The starting design is a nanobody set against the protein export chaperone SecB from Paenibacillus. Its three CDR loops, helped by part of the framework, cover several strands of the target and the loops around them.

Target sequence: MNYDEVANEVFFKDGSLRDIYILDTDIQIWAIIFEYLESNEINYRVTIDGLITKIRDIAELLRIKREASIGVTIEYNEIDICGYLYEGSVIEFDISPIQIDSEKKIDVLMNLLKDLSRKLNKTIIITPEMTMEEVLVRVEP

Starting nanobody: QLQLVESGGGLVQAGGSMRLSCAASRNIKSNKVGWHRQAPGKQRELVAKIAGGFSRYADSVKGRFTISRDNTKNTVYLQMNSLKVEDTAVYYCAAFDNGRFGFYWGQGTQVTVSS

Folding the sequences together gives this model.
């Protein structure tokens, strides 16, 4: 798929986000993701109910409370990749297509997802917001 | 297995308020839940979502609509204030089940805003 096709078919600008799922995971994979981000000097922050925390231990984050919202925001080449840290069989993020405004931005994002997919040995998919039936991109390790 | 039932729709005058409910057949505390709507002749659009305590809204409803969750009742609400004729649509509740990696949809509730 060339740039124009990817921009129009994956990162179309309709006011919605794009969901990113790392398949066949559990919450403990977040520890590997944190290590990956740190070792590659990628800026990120963890929040508990919107307040920045330095806590990175998964068990400690989960212990804080059953109703706390734990977010992970990755800032990568002017793309905000917003993650949600909770129990499940997938790890999920979302991004705004508004920030994916050049071929370089597409390449940077796709290379990051390829690198993560290989590091985790997990499939990563991009879908329209809250529409998992429509897989726009599939990244295999 | 997850069943979602919307209620609370009906007829309301422009400028009015209405609260929609989405009752789940089981605990949805850890689920991403969204309200979608589909107006006649238009595609279904996401109106609001709540995920792990995070909320997001479509630009057209931001500041007027509020999504919330009552975990003791397995229910997600959409509080709609300052309603406009353009808000007329069938409103659907949808939930993402992280455990099964699947979406579940309600049957919808009609909201009609009259001028």
């Amino acid at each position: 798929m060339n740039y124009d096709e990817v921009a129009n078919e994956v990162f179309f600008k309709d006011g919605s986000l794009r969901d990113i799922y790392i398949l066949d995971t559990d919450i403990q994979i977040w520890a590997i993701i944190f290590e990956y981000l740190e070792s590659n000097e990628i800026n990120y922050r963890v929040t508990i109910d919107g307040l920045i925390t330095k806590i990175r231990d998964i068990a400690e984050l989960l212990r804080i409370k059953r109703e706390a919202s734990i977010g992970v925001t990755i800032e990568y080449n002017e793309i905000d990749i917003c993650g949600y840290l909770y129990e499940g069989s997938v790890i999920e993020f979302d991004i705004s297509p508004i920030q994916i405004d050049s071929e370089k931005k597409i390449d940077v994002l796709m290379n990051l997802l390829k690198d993560l997919s290989r590091k985790l040995n997990k499939t990563i998919i991009i879908t329209p917001e809250m529409t998992m039936e429509e897989v726009l991109v599939r990244v295999e390790p | 297995q997850l069943q979602l039932v919307e209620s609370g729709g009906g007829l309301v005058q422009a400028g009015g308020s209405m609260r929609l409910s989405c009752a789940a057949s089981r605990n949805i505390k850890s689920n991403k839940v969204g309200w979608h709507r589909q107006a006649p002749g238009k595609q279904r659009e996401l109106v609001a979502k709540i995920a792990g305590g995070f909320s997001r809204y479509a630009d057209s409803v931001k500041g007027r609509f509020t999504i919330s969750r009552d975990n003791t009742k397995n229910t997600v609400y959409l509080q709609m204030n300052s309603l406009k004729v353009e808000d007329t649509a069938v409103y659907y509740c949808a939930a993402f089940d992280n455990g099964r990696f699947g979406f579940y949809w309600g049957q919808g509730t009609q909201v009609t805003v009259s001028s």

Residues are numbered sequentially along each chain, not by an antibody scheme. All structures and binding outcomes here are computed predictions, not measurements. Each mutant is compared with the parent, the best design up to that point.

## Gly34Leu

Q: What happens when glycine 34 in CDR1 becomes leucine?

A: Gly34Leu is predicted to be damaging. The glycine only grazes target Met130, and the mutant cannot be placed reliably on SecB. There may be too little room for a leucine side chain.

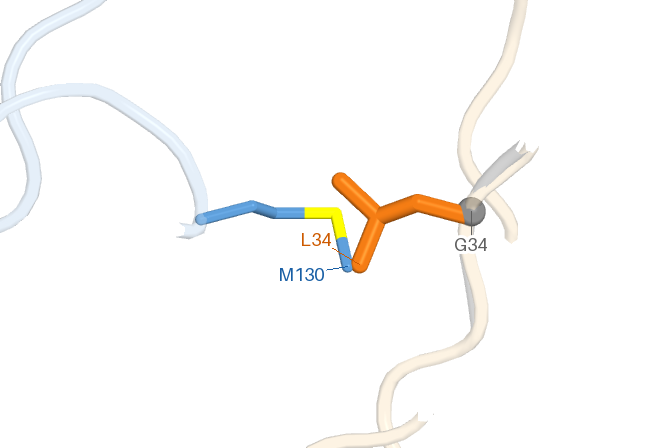
Gly34Leu laid onto the parent's pose, with the old residue in gray, the new side chain in orange and target Met130 in blue. Each close-up shows one of several predicted models, with close polar atoms joined by dashes; the text follows the consensus of the predictions, so the two can differ.

## Asn98Thr

Q: How does threonine fare at position 98 in CDR3?

A: The prediction for Asn98Thr is damaging. Asn98 rests against target Tyr86 and Gly88, while its backbone hydrogen-bonds to target Ser89. No dependable arrangement emerges for the mutant, perhaps because threonine, which branches close to the backbone, disturbs that pairing.

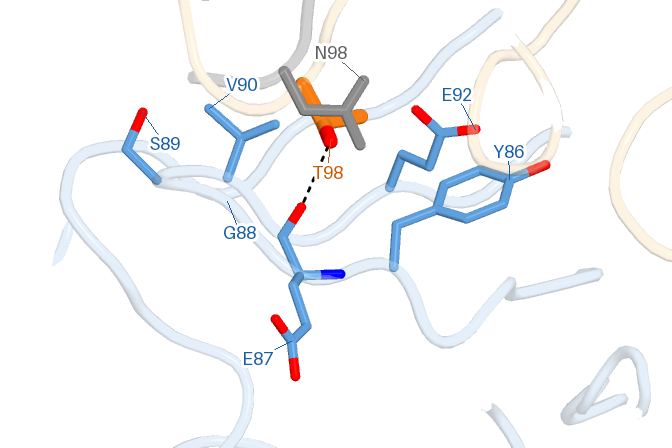
Asn98Thr with target Tyr86, Gly88 and Ser89.

## Phe103Ser

Q: What does exchanging a CDR3 ring for serine do at position 103?

A: Phe103Ser is predicted to be damaging. The ring lies against target Met130 and Met132, whose flexible, nonpolar side chains suit an aromatic partner. Small, polar serine probably leaves them uncovered, though the mutant's placement is uncertain.

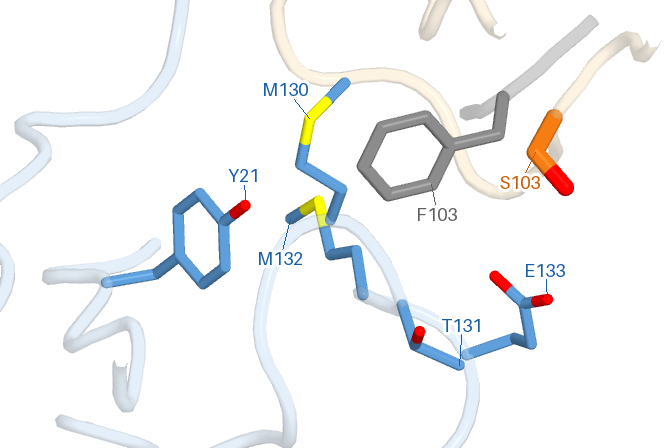
Phe103Ser with target Met130, Thr131 and Met132.

## Phe101Trp

Q: How does tryptophan compare with phenylalanine at position 101 in CDR3?

A: Phe101Trp comes out as damaging in the prediction. Phe101 occupies a hydrophobic patch formed by target Tyr21, Leu23, Val90, Ile125 and Met132. The mutant finds no convincing fit, suggesting that the double ring is too large or the wrong shape.

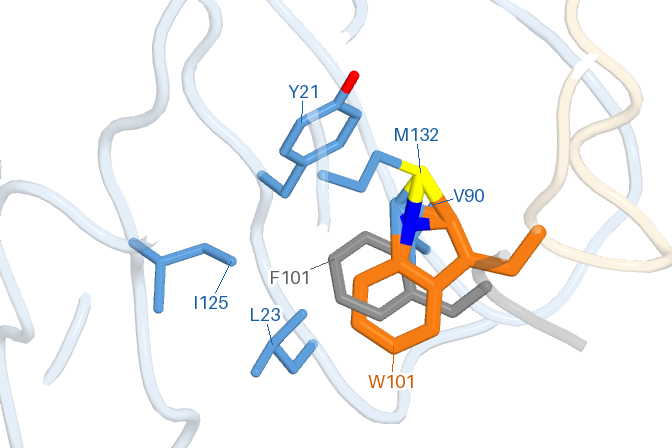
Phe101Trp with target Tyr21, Leu23, Val90, Ile125 and Met132.

## Lys49His

Q: What if histidine replaces Lys49 in CDR2?

A: Lys49His is predicted to be damaging. Lysine forms salt bridges with target Asp94 and Glu129 and leans on target Met130. Histidine is shorter and mostly neutral, so it is unlikely to satisfy both acids. Its own contacts cannot be assigned with confidence.

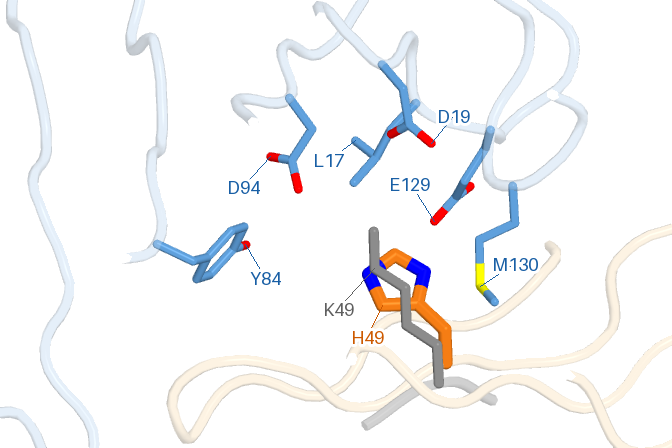
Lys49His with target Asp94, Glu129 and Met130.

## Phe101Leu

Q: What about leucine at position 101?

A: A damaging effect is predicted for Phe101Leu, with no reliable bound structure. Leucine is hydrophobic but lacks the flat ring that meets target Tyr21, Val90 and their neighbors. Since both a larger and a smaller residue lose out, this patch appears to select for shape.

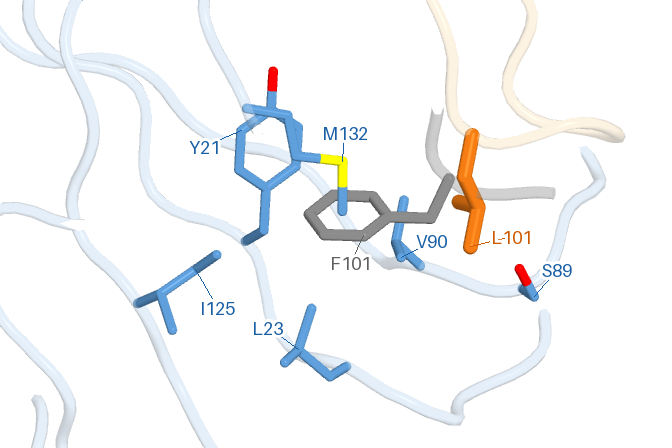
Phe101Leu with target Tyr21, Leu23, Val90 and Met132.

## Gly34Val

Q: How does valine do at position 34?

A: Gly34Val is predicted to be damaging. Like leucine, valine adds bulk where glycine just brushes target Met130, and leaves the binding mode unresolved. Crowding could explain both results, as could a need for glycine's backbone freedom.

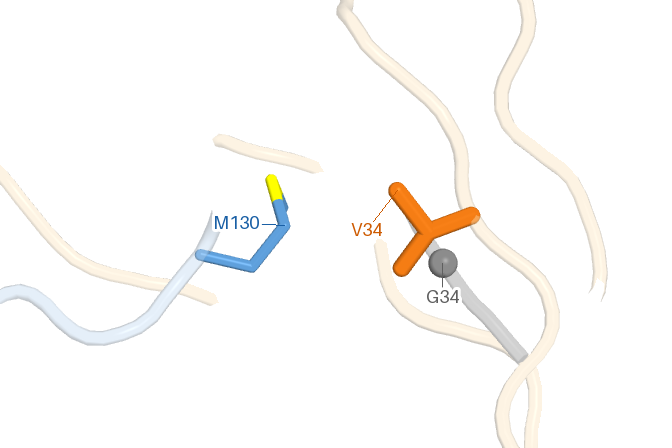
Gly34Val with target Met130.

## Gly53Asp

Q: What follows from putting aspartate at position 53 in CDR2?

A: Gly53Asp is predicted to be advantageous, and this mutant becomes the parent. The backbone hydrogen bond to target Ser69 survives, although the new acid sits near target Asp49, normally an unfavorable pairing. Elsewhere, binder Arg44 gains a salt bridge with target Glu133, while binder Lys29 and Ala51 lose their packing against target Arg66 and Tyr84, respectively. The new bridge may help, but the local contacts do not explain the gain.

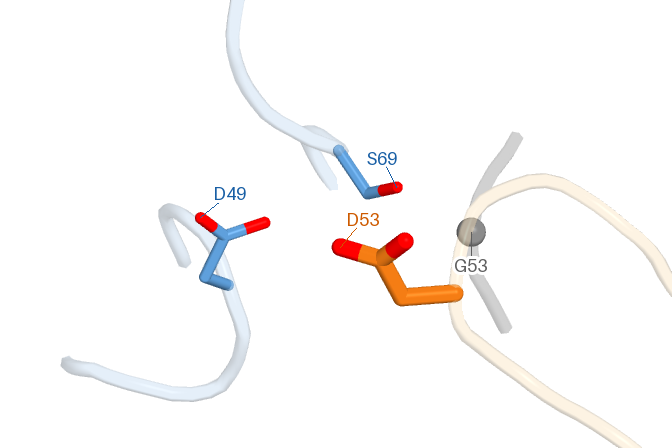
Gly53Asp with target Asp49 and Ser69.

## Lys32Ser

Q: What is the effect of serine in place of Lys32 in CDR1?

A: Lys32Ser is predicted to be severely damaging. Lysine makes salt bridges to target Asp19 and Glu92, hydrogen-bonds to target Tyr21 and touches target Met130. Serine has neither the reach nor the charge for this network, which may be why no credible complex emerges.

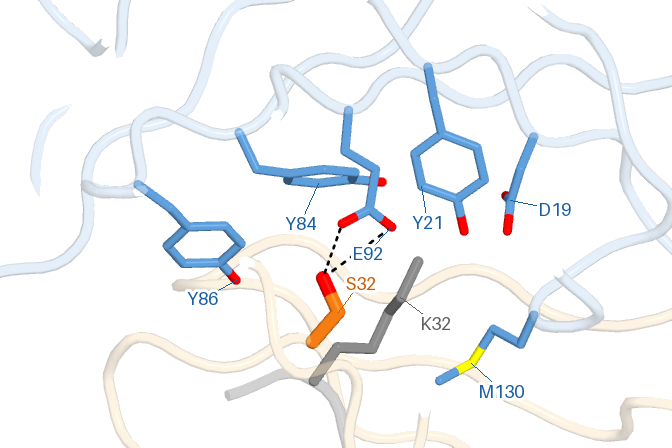
Lys32Ser with target Asp19, Tyr21, Glu92 and Met130.

## Lys49His alongside Asp53

Q: How does Lys49His behave in a parent carrying Asp53?

A: Here it is predicted to be strongly damaging. The parent's lysine still bridges target Asp94 and Glu129, and the histidine mutant again lacks a trustworthy placement. Those acids seem to need the lysine in either background.

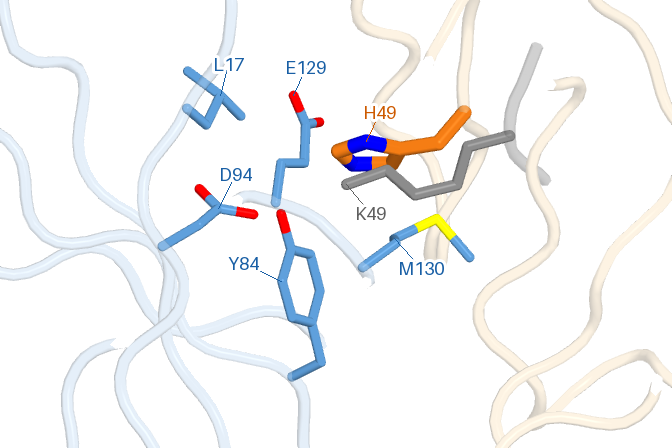
Lys49His with target Tyr84, Asp94, Glu129 and Met130.

## Ser30Asn

Q: What happens when Ser30 in CDR1 becomes asparagine?

A: The prediction for Ser30Asn is advantageous, so it is carried forward. Serine only skims target Lys65 and Tyr86, whereas the longer asparagine settles against that tyrosine, a plausible source of the gain.

Other contacts shift too. Binder Lys29 and Arg56 gain hydrogen bonds to the backbones of target Lys65 and Gly15, respectively, and binder Ala51 returns to target Tyr84. Binder Asp53 loses its bond to target Ser69, and binder Lys32 its packing against target Glu92.

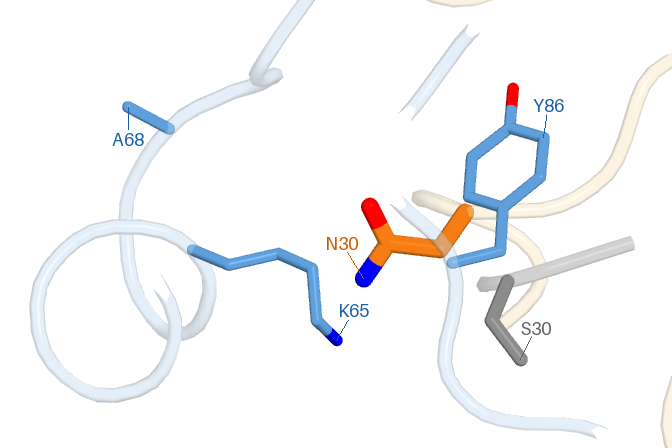
Ser30Asn with target Lys65, Ala68 and Tyr86.

## Asn30Thr

Q: How does threonine compare at the same position?

A: Asn30Thr is predicted to be highly damaging. Threonine scarcely reaches target Tyr86, and hydrogen bonds vanish between binder Lys29 and the target Lys65 backbone, and between binder Asn98 and target Glu92. Binder Lys32 does regain packing against that glutamate. Like serine, threonine may simply be too short here.

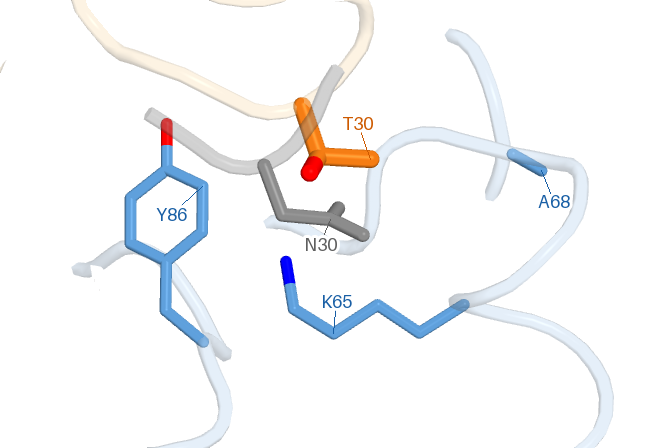
Asn30Thr with target Lys65, Ala68 and Tyr86.

## Tyr57Thr

Q: What does replacing Tyr57 in CDR2 with threonine do?

A: Tyr57Thr is predicted to be advantageous and joins the parent. Neither residue keeps a steady contact with SecB, so the contacts offer no explanation. An indirect effect on the shape of CDR2 is possible.

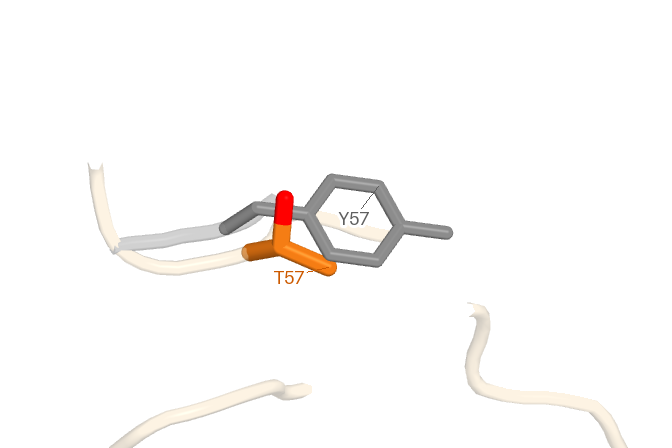
Tyr57Thr, with no target residue near enough to draw.

## Asn30Asp

Q: What if the amide at position 30 becomes an acid?

A: An advantageous effect is predicted for Asn30Asp, which gives a new parent. Aspartate keeps the packing against target Tyr86, turns a hydrogen bond with target Lys65 into a salt bridge, and adds a hydrogen bond to the target Glu87 backbone. It seems to combine asparagine's reach with a complementary charge. Binder Lys49 and Phe54 also gain packing against target Glu129 and Leu17, respectively, although binder Lys29 now lies near the like charge of target Lys65.

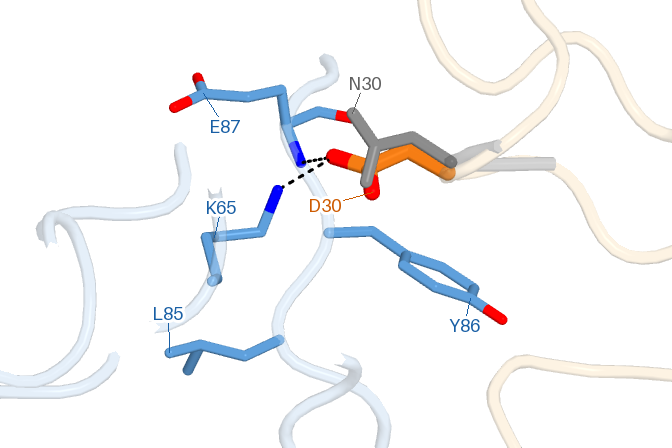
Asn30Asp with target Lys65, Tyr86 and Glu87.

## Asn98Lys

Q: How does lysine fare at position 98 in CDR3?

A: Asn98Lys is predicted to be damaging. Lysine replaces a hydrogen bond to target Glu92 with a salt bridge and adds packing against target Tyr86, but the backbone-to-backbone bond with target Ser89 is lost. Farther off, binder Phe101 gains contact with target Ile125 while binder Phe54 leaves target Leu17. Together with the threonine result, this suggests that backbone geometry here matters more than an extra charge pair.

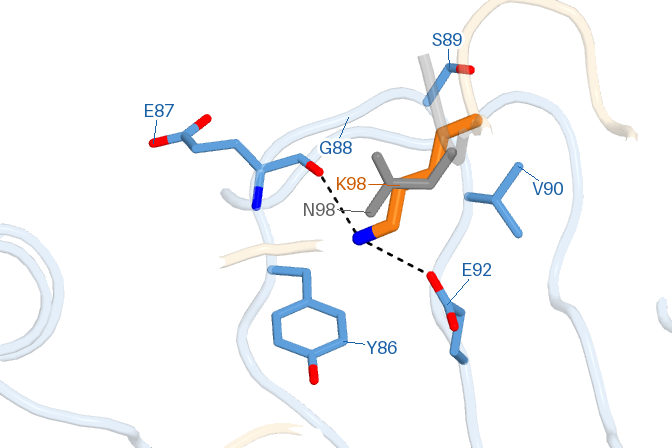
Asn98Lys with target Tyr86, Ser89 and Glu92.

## Lys49Met

Q: What happens with methionine at position 49?

A: Lys49Met is predicted to be damaging. Methionine is nearly as long as lysine but uncharged, and makes only glancing contact with target Asp94, Glu129 and Met130. Binder Lys32 picks up a bridge to target Asp94 but loses its hold on target Tyr21, and binder Asn98 stops packing against target Gly88. As with histidine, missing positive charge is the likely cause.

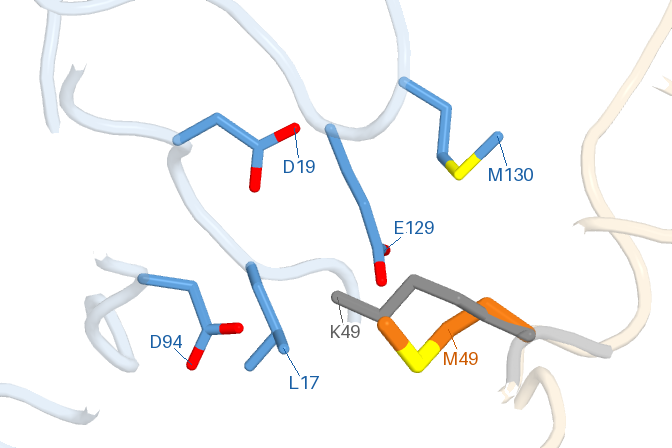
Lys49Met with target Asp94, Glu129 and Met130.

## What SecB wants from a binder

The best design carries Ser30Asp, Gly53Asp and Tyr57Thr. It is predicted to be far better than the start, with a confidently modelled interface.

Its sequence: QLQLVESGGGLVQAGGSMRLSCAASRNIKDNKVGWHRQAPGKQRELVAKIAGDFSRTADSVKGRFTISRDNTKNTVYLQMNSLKVEDTAVYYCAAFDNGRFGFYWGQGTQVTVSS

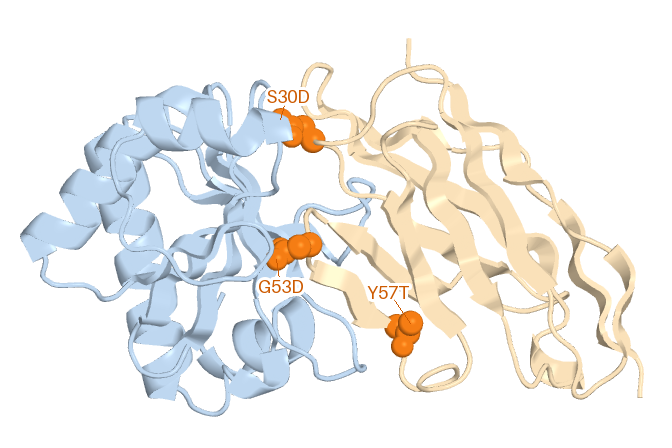
The whole complex, with SecB in pale blue, the nanobody in pale orange and side chains that differ from the start as orange spheres.

The predictions favor long, positive side chains facing the target's acids: binder Lys32 for target Asp19 and Glu92, and binder Lys49 for target Asp94 and Glu129. Beside them, they favor phenylalanine at binder positions 101 and 103, covering the hydrophobic surface that runs from target Tyr21 and Val90 to Met130 and Met132.

Along the target loop from Tyr86 to Ser89, the preferred binder residues are Asn98, with its backbone pairing, and Asp30, which also reaches target Lys65. Binder Asp53 and Thr57 are favored for less evident reasons. The predictions argue against adding bulk at binder position 34, resizing the ring at 101, stripping the ring from 103, placing threonine at 30, replacing Asn98 with threonine or lysine, or taking the charge from Lys32 or Lys49.